# Side-chain substitutions in a minibinder against a bacterial HIT domain protein

The target is a bacterial HIT domain-containing protein, and the sequence here may be one domain of it. The site spans helices and loops, with hydrophobic side chains set among charged, mostly acidic ones.

Target sequence: MTDCIFCKIAAREIPSEIIYEDETHVAFLDINPTTEGMTVVVTKEHYDSDFYSNNNEIVTAAITAAQNIAELLKVKLGCERVLTRIEGLEVNHLHIKLYPFYTNPGIPSVEEIKEIADKIRS

The minibinder has 64 residues and meets the site with its first two helices.

Starting design: SRERRERRIEELKEEIIDNLVEMHRRGIELLEGDRATAVYFRAFERGTLEAFEEAYEYARALLQ

Backbone model:
Amino acid sequence: MTDCIFCKIAAREIPSEIIYEDETHVAFLDINPTTEGMTVVVTKEHYDSDFYSNNNEIVTAAITAAQNIAELLKVKLGCERVLTRIEGLEVNHLHIKLYPFYTNPGIPSVEEIKEIADKIRS
Amino acid sequence: SRERRERRIEELKEEIIDNLVEMHRRGIELLEGDRATAVYFRAFERGTLEAFEEAYEYARALLQ
């Protein structure tokens, strides 16, 4: 979809702080985070955002990618665990949101996203 | 009508996305482009025509 913002981000036509990429998925930091390191995992190909309406192979690959990325977030950010939300009601492109959980979280800001991305990439 | 408002929202989404792509292509300061992108995503949380109109005006002003 040429007018899908997640397609544009995955194609690097709209900049984002990408922290993970493989052949089929890209993950980038949410630009309006509610927790430090909040991450959006998207498929590179455009699939419907109604998660469980997709083929089993697509669903399984997305969950597997999210699991790998959640471990990356735990290791690099030191969060206690990673919460997962699958909604898909806003942007119609298959995605999974990951929320690092901390006991005493700060308030994330756009200006800090690059610093957090650098921490994850390091 | 709701149908008219929804069609207008979809039109604004297309225009905003095109503007965000153009900001990147022109090399507009990354922090300013990031802010325009953040405003666009926040419009989804509100889900109103007015929120997307605000996001459109924000991005358009940066391209002028």

Every structure and change in binding described here is a computational prediction, not an experimental observation. Each variant is built on the incumbent, the best design so far, and compared with it.

## V21R+Y40M

Q: What does V21R in helix 1 do together with Y40M in helix 2?

A: The variant is a poorer predicted binder, with no reliably modelled complex. In the incumbent, V21 packs against target K8, E13 and I14, and Y40 against target I5. Arginine may crowd the first spot, but the two effects cannot be separated.

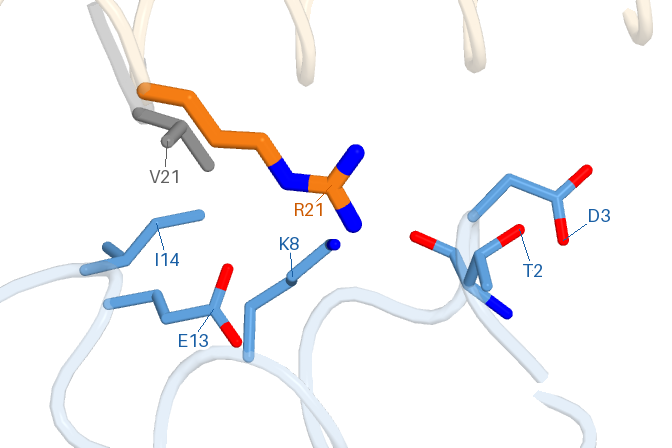
V21R is overlaid on the earlier pose, with the old side chain gray, the new one orange, and target residues including K8, E13 and I14 blue. Only one of the repeated predictions is pictured each time, with dashes for its possible hydrogen bonds; the discussion ignores those that don't recur across predictions.

## L20V

Q: What happens when L20V shortens a side chain in helix 1?

A: The calculation disfavors it and settles on no clear binding mode. Binder L20 rests on target I14. Valine may not reach as far, and it generally suits helices less well.

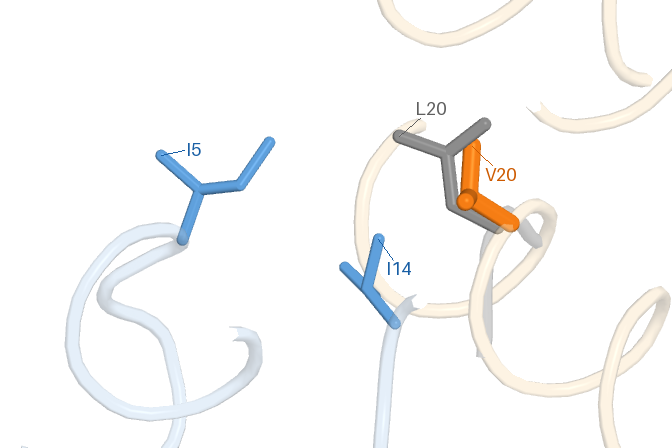
L20V is overlaid on the earlier pose beside target I5 and I14.

## H24L+A38K

Q: How does H24L in helix 1 fare with A38K in helix 2?

A: This is a poorer predicted binder, and its placement is uncertain. Binder H24 touches target E13 and P15, while binder A38 lies against target I31 and makes a backbone hydrogen bond to target N32. Lysine may be too bulky there, though either substitution could be responsible.

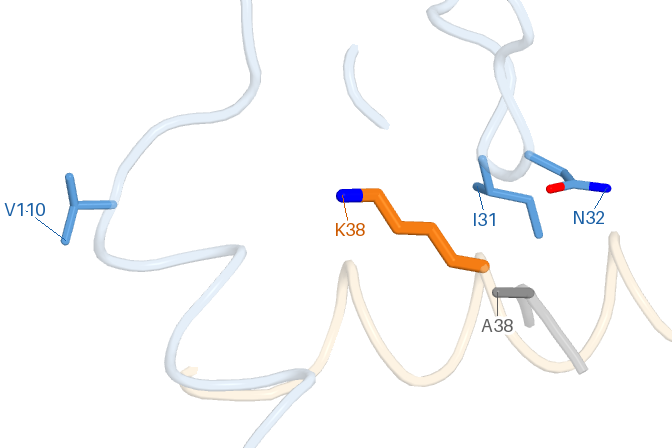
A38K is shown with target I31, N32 and V110.

## V21L

Q: What does one extra carbon do in V21L?

A: It is disfavored by the calculation, which yields no dependable complex. Leucine keeps valine's hydrophobic character, so the likely difficulty is fitting its shape among target K8, E13 and I14.

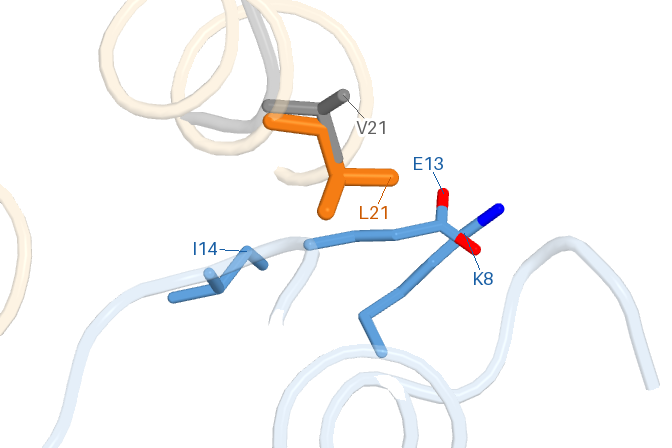
V21L is overlaid on the earlier pose among target K8, E13 and I14.

## A38V+F44S

Q: What follows from A38V+F44S, both in helix 2?

A: The result is a poorer predicted binder that cannot be placed with confidence. Valine adds bulk where alanine meets target I31, and serine removes the ring lying against target E90 and V91. Neither effect is isolated.

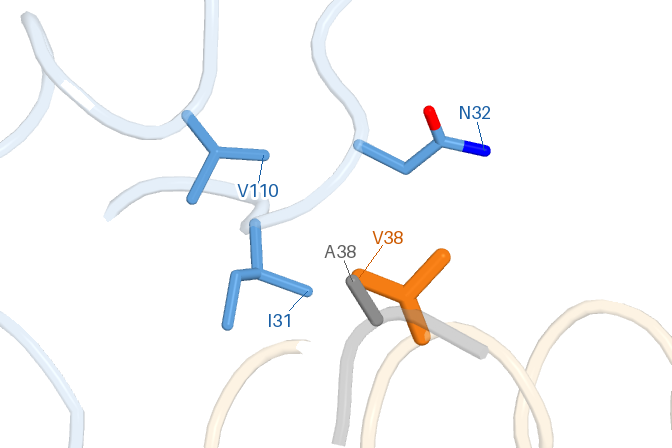
A38V is shown with target I31, N32 and V110.

## F44N

Q: What if F44N replaces the ring with a small amide?

A: Predicted binding is about the same, and the incumbent stays. Binder N44 only grazes target E90 and V91, while binder L31 gains contact with target V110. Either the ring contributes little or the new contact offsets its loss.

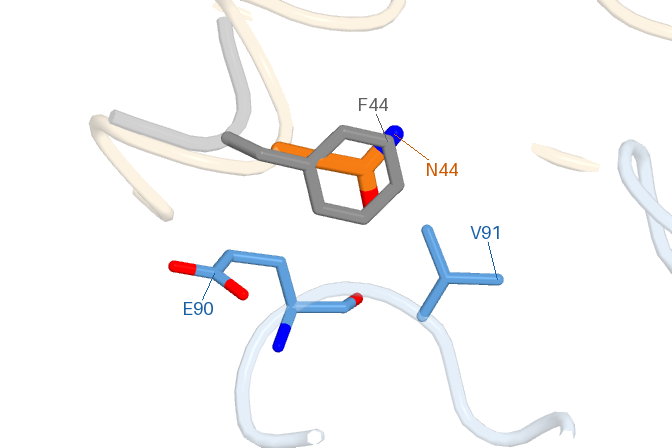
F44N is shown with target E90 and V91.

## L20Y+R35H

Q: Where does L20Y in helix 1 rank when paired with R35H in helix 2?

A: The pair is disfavored by the calculation, leaving the bound arrangement unclear. Tyrosine puts a large ring where leucine meets target I14. Histidine, short and mostly neutral, is unlikely to keep the salt bridge from binder R35 to target E111. Either could matter.

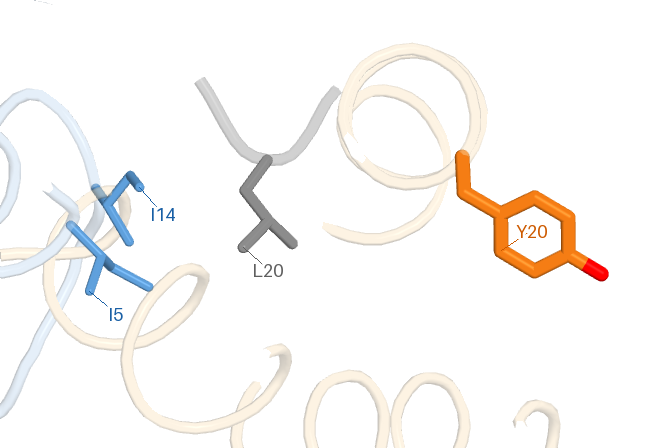
L20Y is overlaid on the earlier pose beside target I5 and I14.

## I17L

Q: What comes of moving a side-chain branch with I17L in helix 1?

A: It gives a poorer predicted binder with no well-defined position. Binder I17 nestles against target D3, C4, I5 and K8. Leucine is the same size, which suggests that shape matters here.

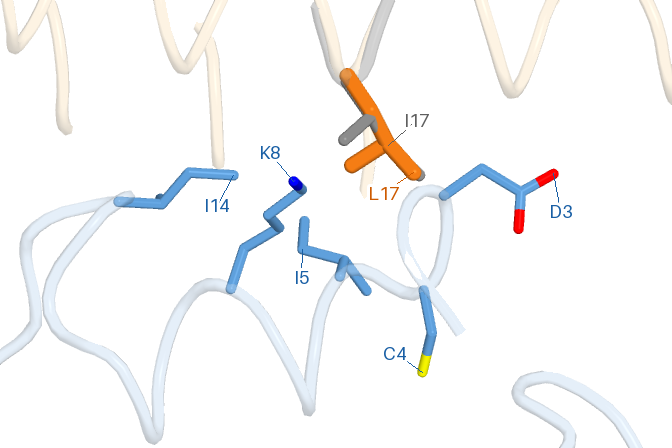
I17L is overlaid on the earlier pose near target D3, C4, I5 and K8.

## I17A

Q: And if I17A trims that side chain to a methyl group?

A: The calculation disfavors this too, and no convincing complex emerges. Alanine favors helices, but it probably leaves bare much of the target surface that isoleucine covers.

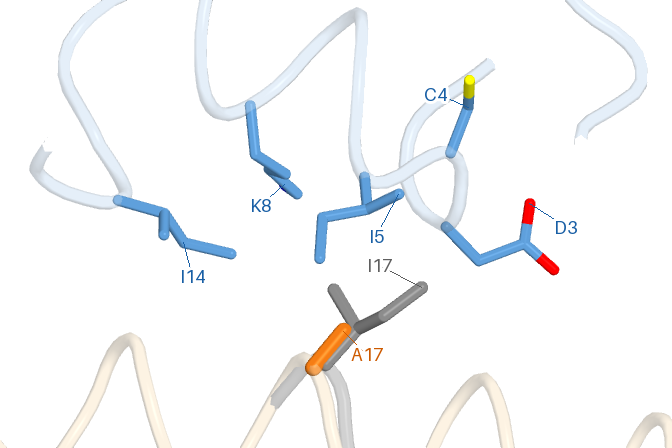
I17A is overlaid on the earlier pose near target D3, C4, I5 and K8.

## I17H+A38I

Q: How does I17H+A38I compare with the incumbent?

A: It is a poorer predicted binder, with uncertain docking. Histidine brings a polar ring to the patch around target I5, and isoleucine may crowd target I31. Their separate costs are unknown.

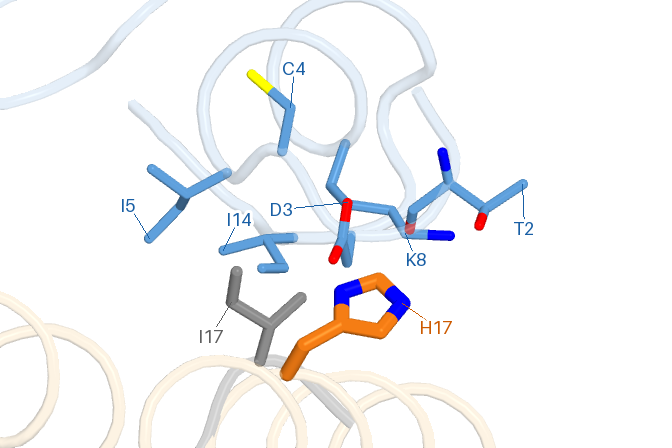
I17H is overlaid on the earlier pose near target D3, C4, I5 and K8.

## I17V+L20F

Q: What if I17V+L20F shrinks one side chain and enlarges another a turn away?

A: The variant is disfavored by the calculation and has no trustworthy bound structure. Valine may lose packing around target I5, phenylalanine may fit poorly against target I14, or both.

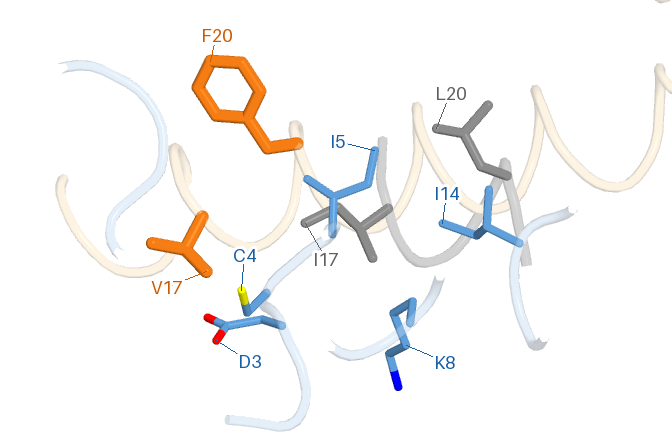
I17V+L20F is overlaid on the earlier pose near target I5, K8 and I14.

## E14D+R35E

Q: What does E14D in helix 1 do alongside the charge reversal R35E?

A: Together they make a poorer predicted binder, with its contacts unresolved. Binder E14 touches the like-charged target D3, and aspartate keeps that charge. R35E replaces the partner of target E111 with another acid, a plausible cost that is not tested alone.

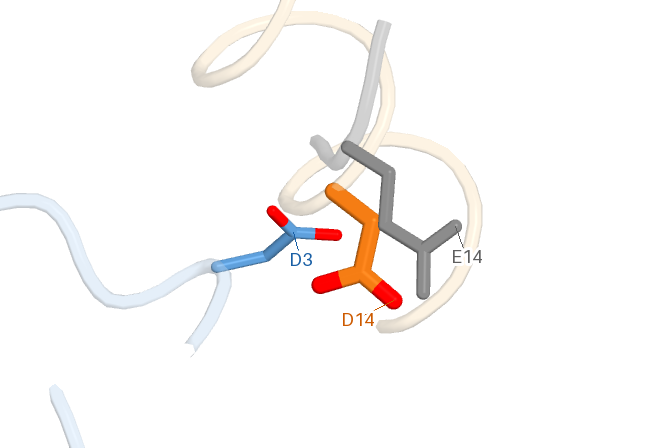
E14D is shown with target D3.

## F44L

Q: What happens when F44L exchanges the ring for an aliphatic side chain?

A: The variant is a far better predicted binder and becomes the incumbent. Binder L44 scarcely reaches target E90 and V91, and binder E14 no longer sits against target D3, which may relieve repulsion. Asparagine also gives up the ring's packing, without benefit, so leucine's preference for helices may help. The local contacts do not explain so large a gain.

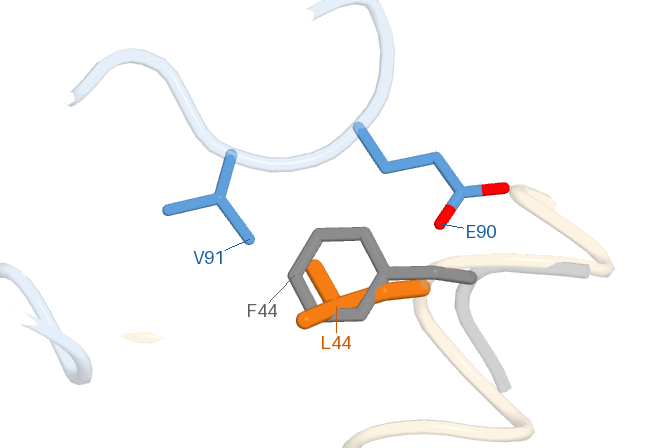
F44L is shown with target E90 and V91.

## I17L

Q: How does I17L fare on the present incumbent?

A: The calculation again disfavors it. This time binder L17 is placed against the same target residues as isoleucine, D3, C4, I5 and K8, but binder E14 comes close to target D3 again. The altered branching may shift the helix enough to restore that repulsion.

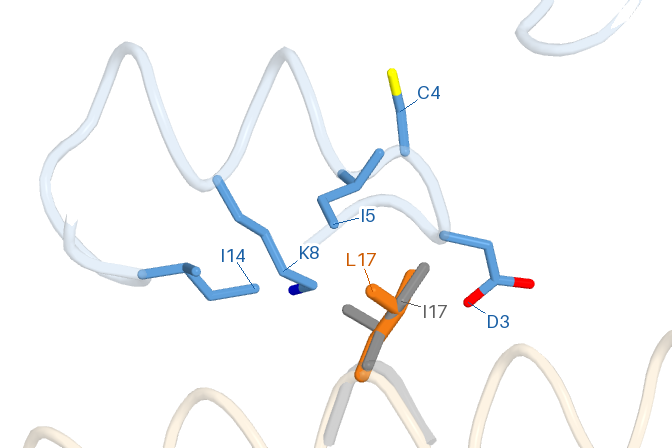
I17L is shown with target D3, C4, I5 and K8.

## V21M

Q: What does a longer, flexible side chain do in V21M?

A: It makes a far poorer predicted binder, with no settled position on the target. As with leucine, the space among target K8, E13 and I14 seems to suit compact valine better.

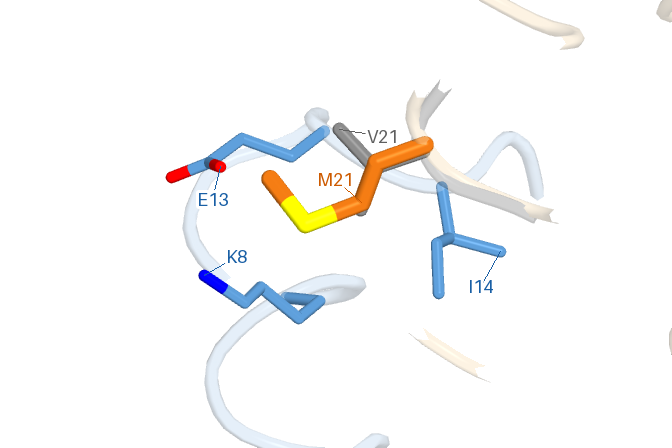
V21M is overlaid on the earlier pose among target K8, E13 and I14.

## G33I+F41M

Q: What follows from G33I+F41M, both in helix 2?

A: The pair is favored by the calculation, and both substitutions are carried forward. Binder G33 has no consistent target contact, whereas I33 leans on target P15. Binder F41 touches target I5, F6, I9 and I31 in the outgoing incumbent, and M41 keeps all but I9. New hydrophobic packing and a helix steadied by losing glycine are plausible reasons, but neither substitution can claim the credit alone.

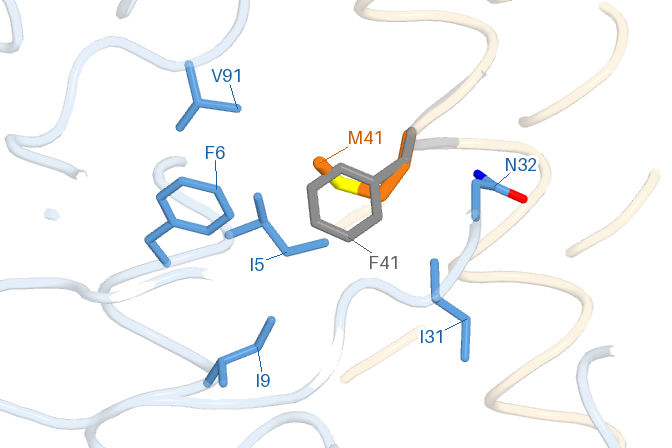
F41M is shown with target I5, F6, I9 and I31.

## I33K

Q: What if I33K puts a charge at that position?

A: This is a poorer predicted binder, so isoleucine stays. Lysine still touches target P15, but binder L31 loses a contact it has with target E111. A branched hydrophobic side chain probably covers the proline ring better.

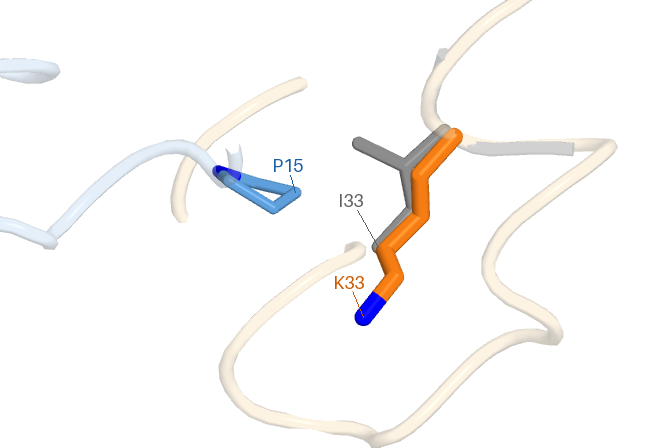
I33K is shown with target P15.

## V21L+Y40F

Q: Where do two conservative substitutions, V21L+Y40F, rank?

A: The calculation strongly disfavors them and offers no reliable complex. Y40F removes a hydroxyl from the ring that meets target I5. V21L is already disfavored alone in the starting design, making it the likelier cause, though Y40F may contribute.

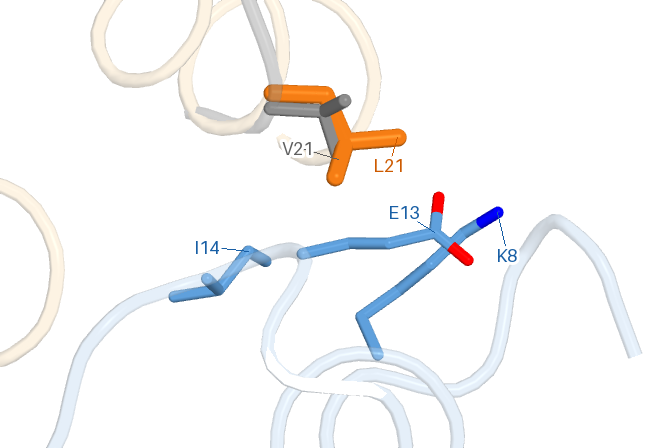
V21L is overlaid on the earlier pose among target K8, E13 and I14.

## D34Y

Q: What happens when D34Y replaces a small acid in helix 2 with an aromatic ring?

A: The variant is a better predicted binder and becomes the incumbent. Binder D34 touches only target I31. Y34 spreads across target P15, S16, E17, I31 and I113 and hydrogen-bonds to target E17, although binder M41 loses contact with target I31. The broader packing, the hydrogen bond and the removal of a negative charge near an acidic surface may all help.

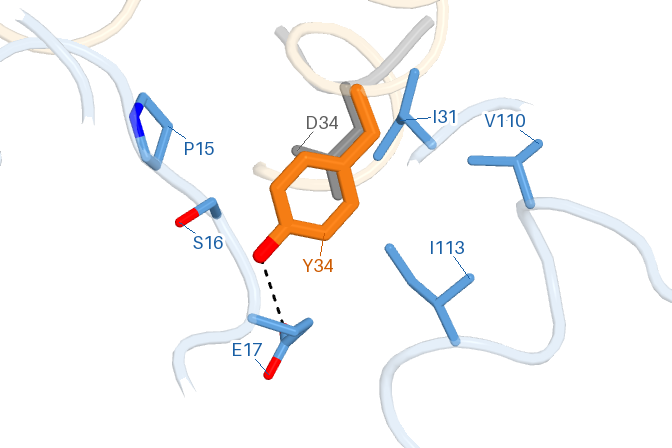
D34Y is shown with target P15, S16, E17, I31 and I113.

## The final design

The best design of the series carries G33I+D34Y+F41M+F44L and is a far better predicted binder than the start, with a confidently modelled interface.

Final sequence: SRERRERRIEELKEEIIDNLVEMHRRGIELLEIYRATAVYMRALERGTLEAFEEAYEYARALLQ

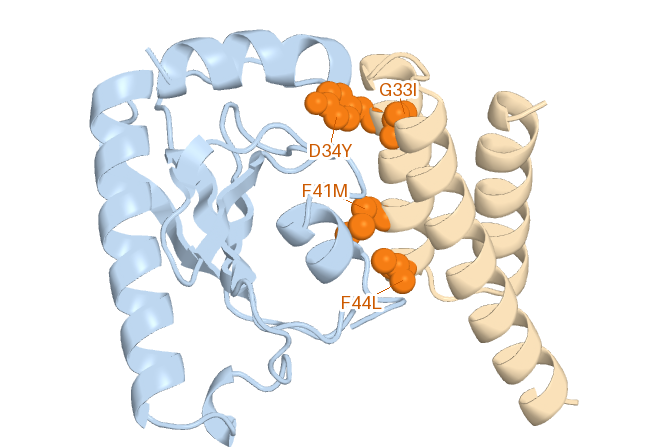
The final complex is shown with the target pale blue, the binder pale orange, and the side chains that differ from the start as orange spheres.

## What this target wants from a binder

On binder helix 1, the predictions favor closely fitted aliphatic side chains: I17 against target D3, C4, I5 and K8, L20 against target I14, and V21 among target K8, E13 and I14. Hydrophobicity alone appears insufficient, since I17L, I17A, L20V, V21L and V21M are each disfavored. Keeping binder E14 away from target D3 also seems preferable.

On helix 2, the predictions favor isoleucine over lysine at position 33, where it joins binder H24 and L30 around target P15. They favor tyrosine at 34, which combines broad packing with a hydrogen bond to target E17. At 44, leucine is preferred to phenylalanine or asparagine, although it makes little contact. Binder Y40 and M41 cover target I5, with M41 also reaching target F6.

Binder T37 and A38 sit against target I31, the A38 backbone and R42 hydrogen-bond to target N32, and binder R35 pairs with target E111. Variants that enlarge A38 or replace R35 are all poorer predicted binders, so those changes look best avoided, though each is tested only alongside another substitution.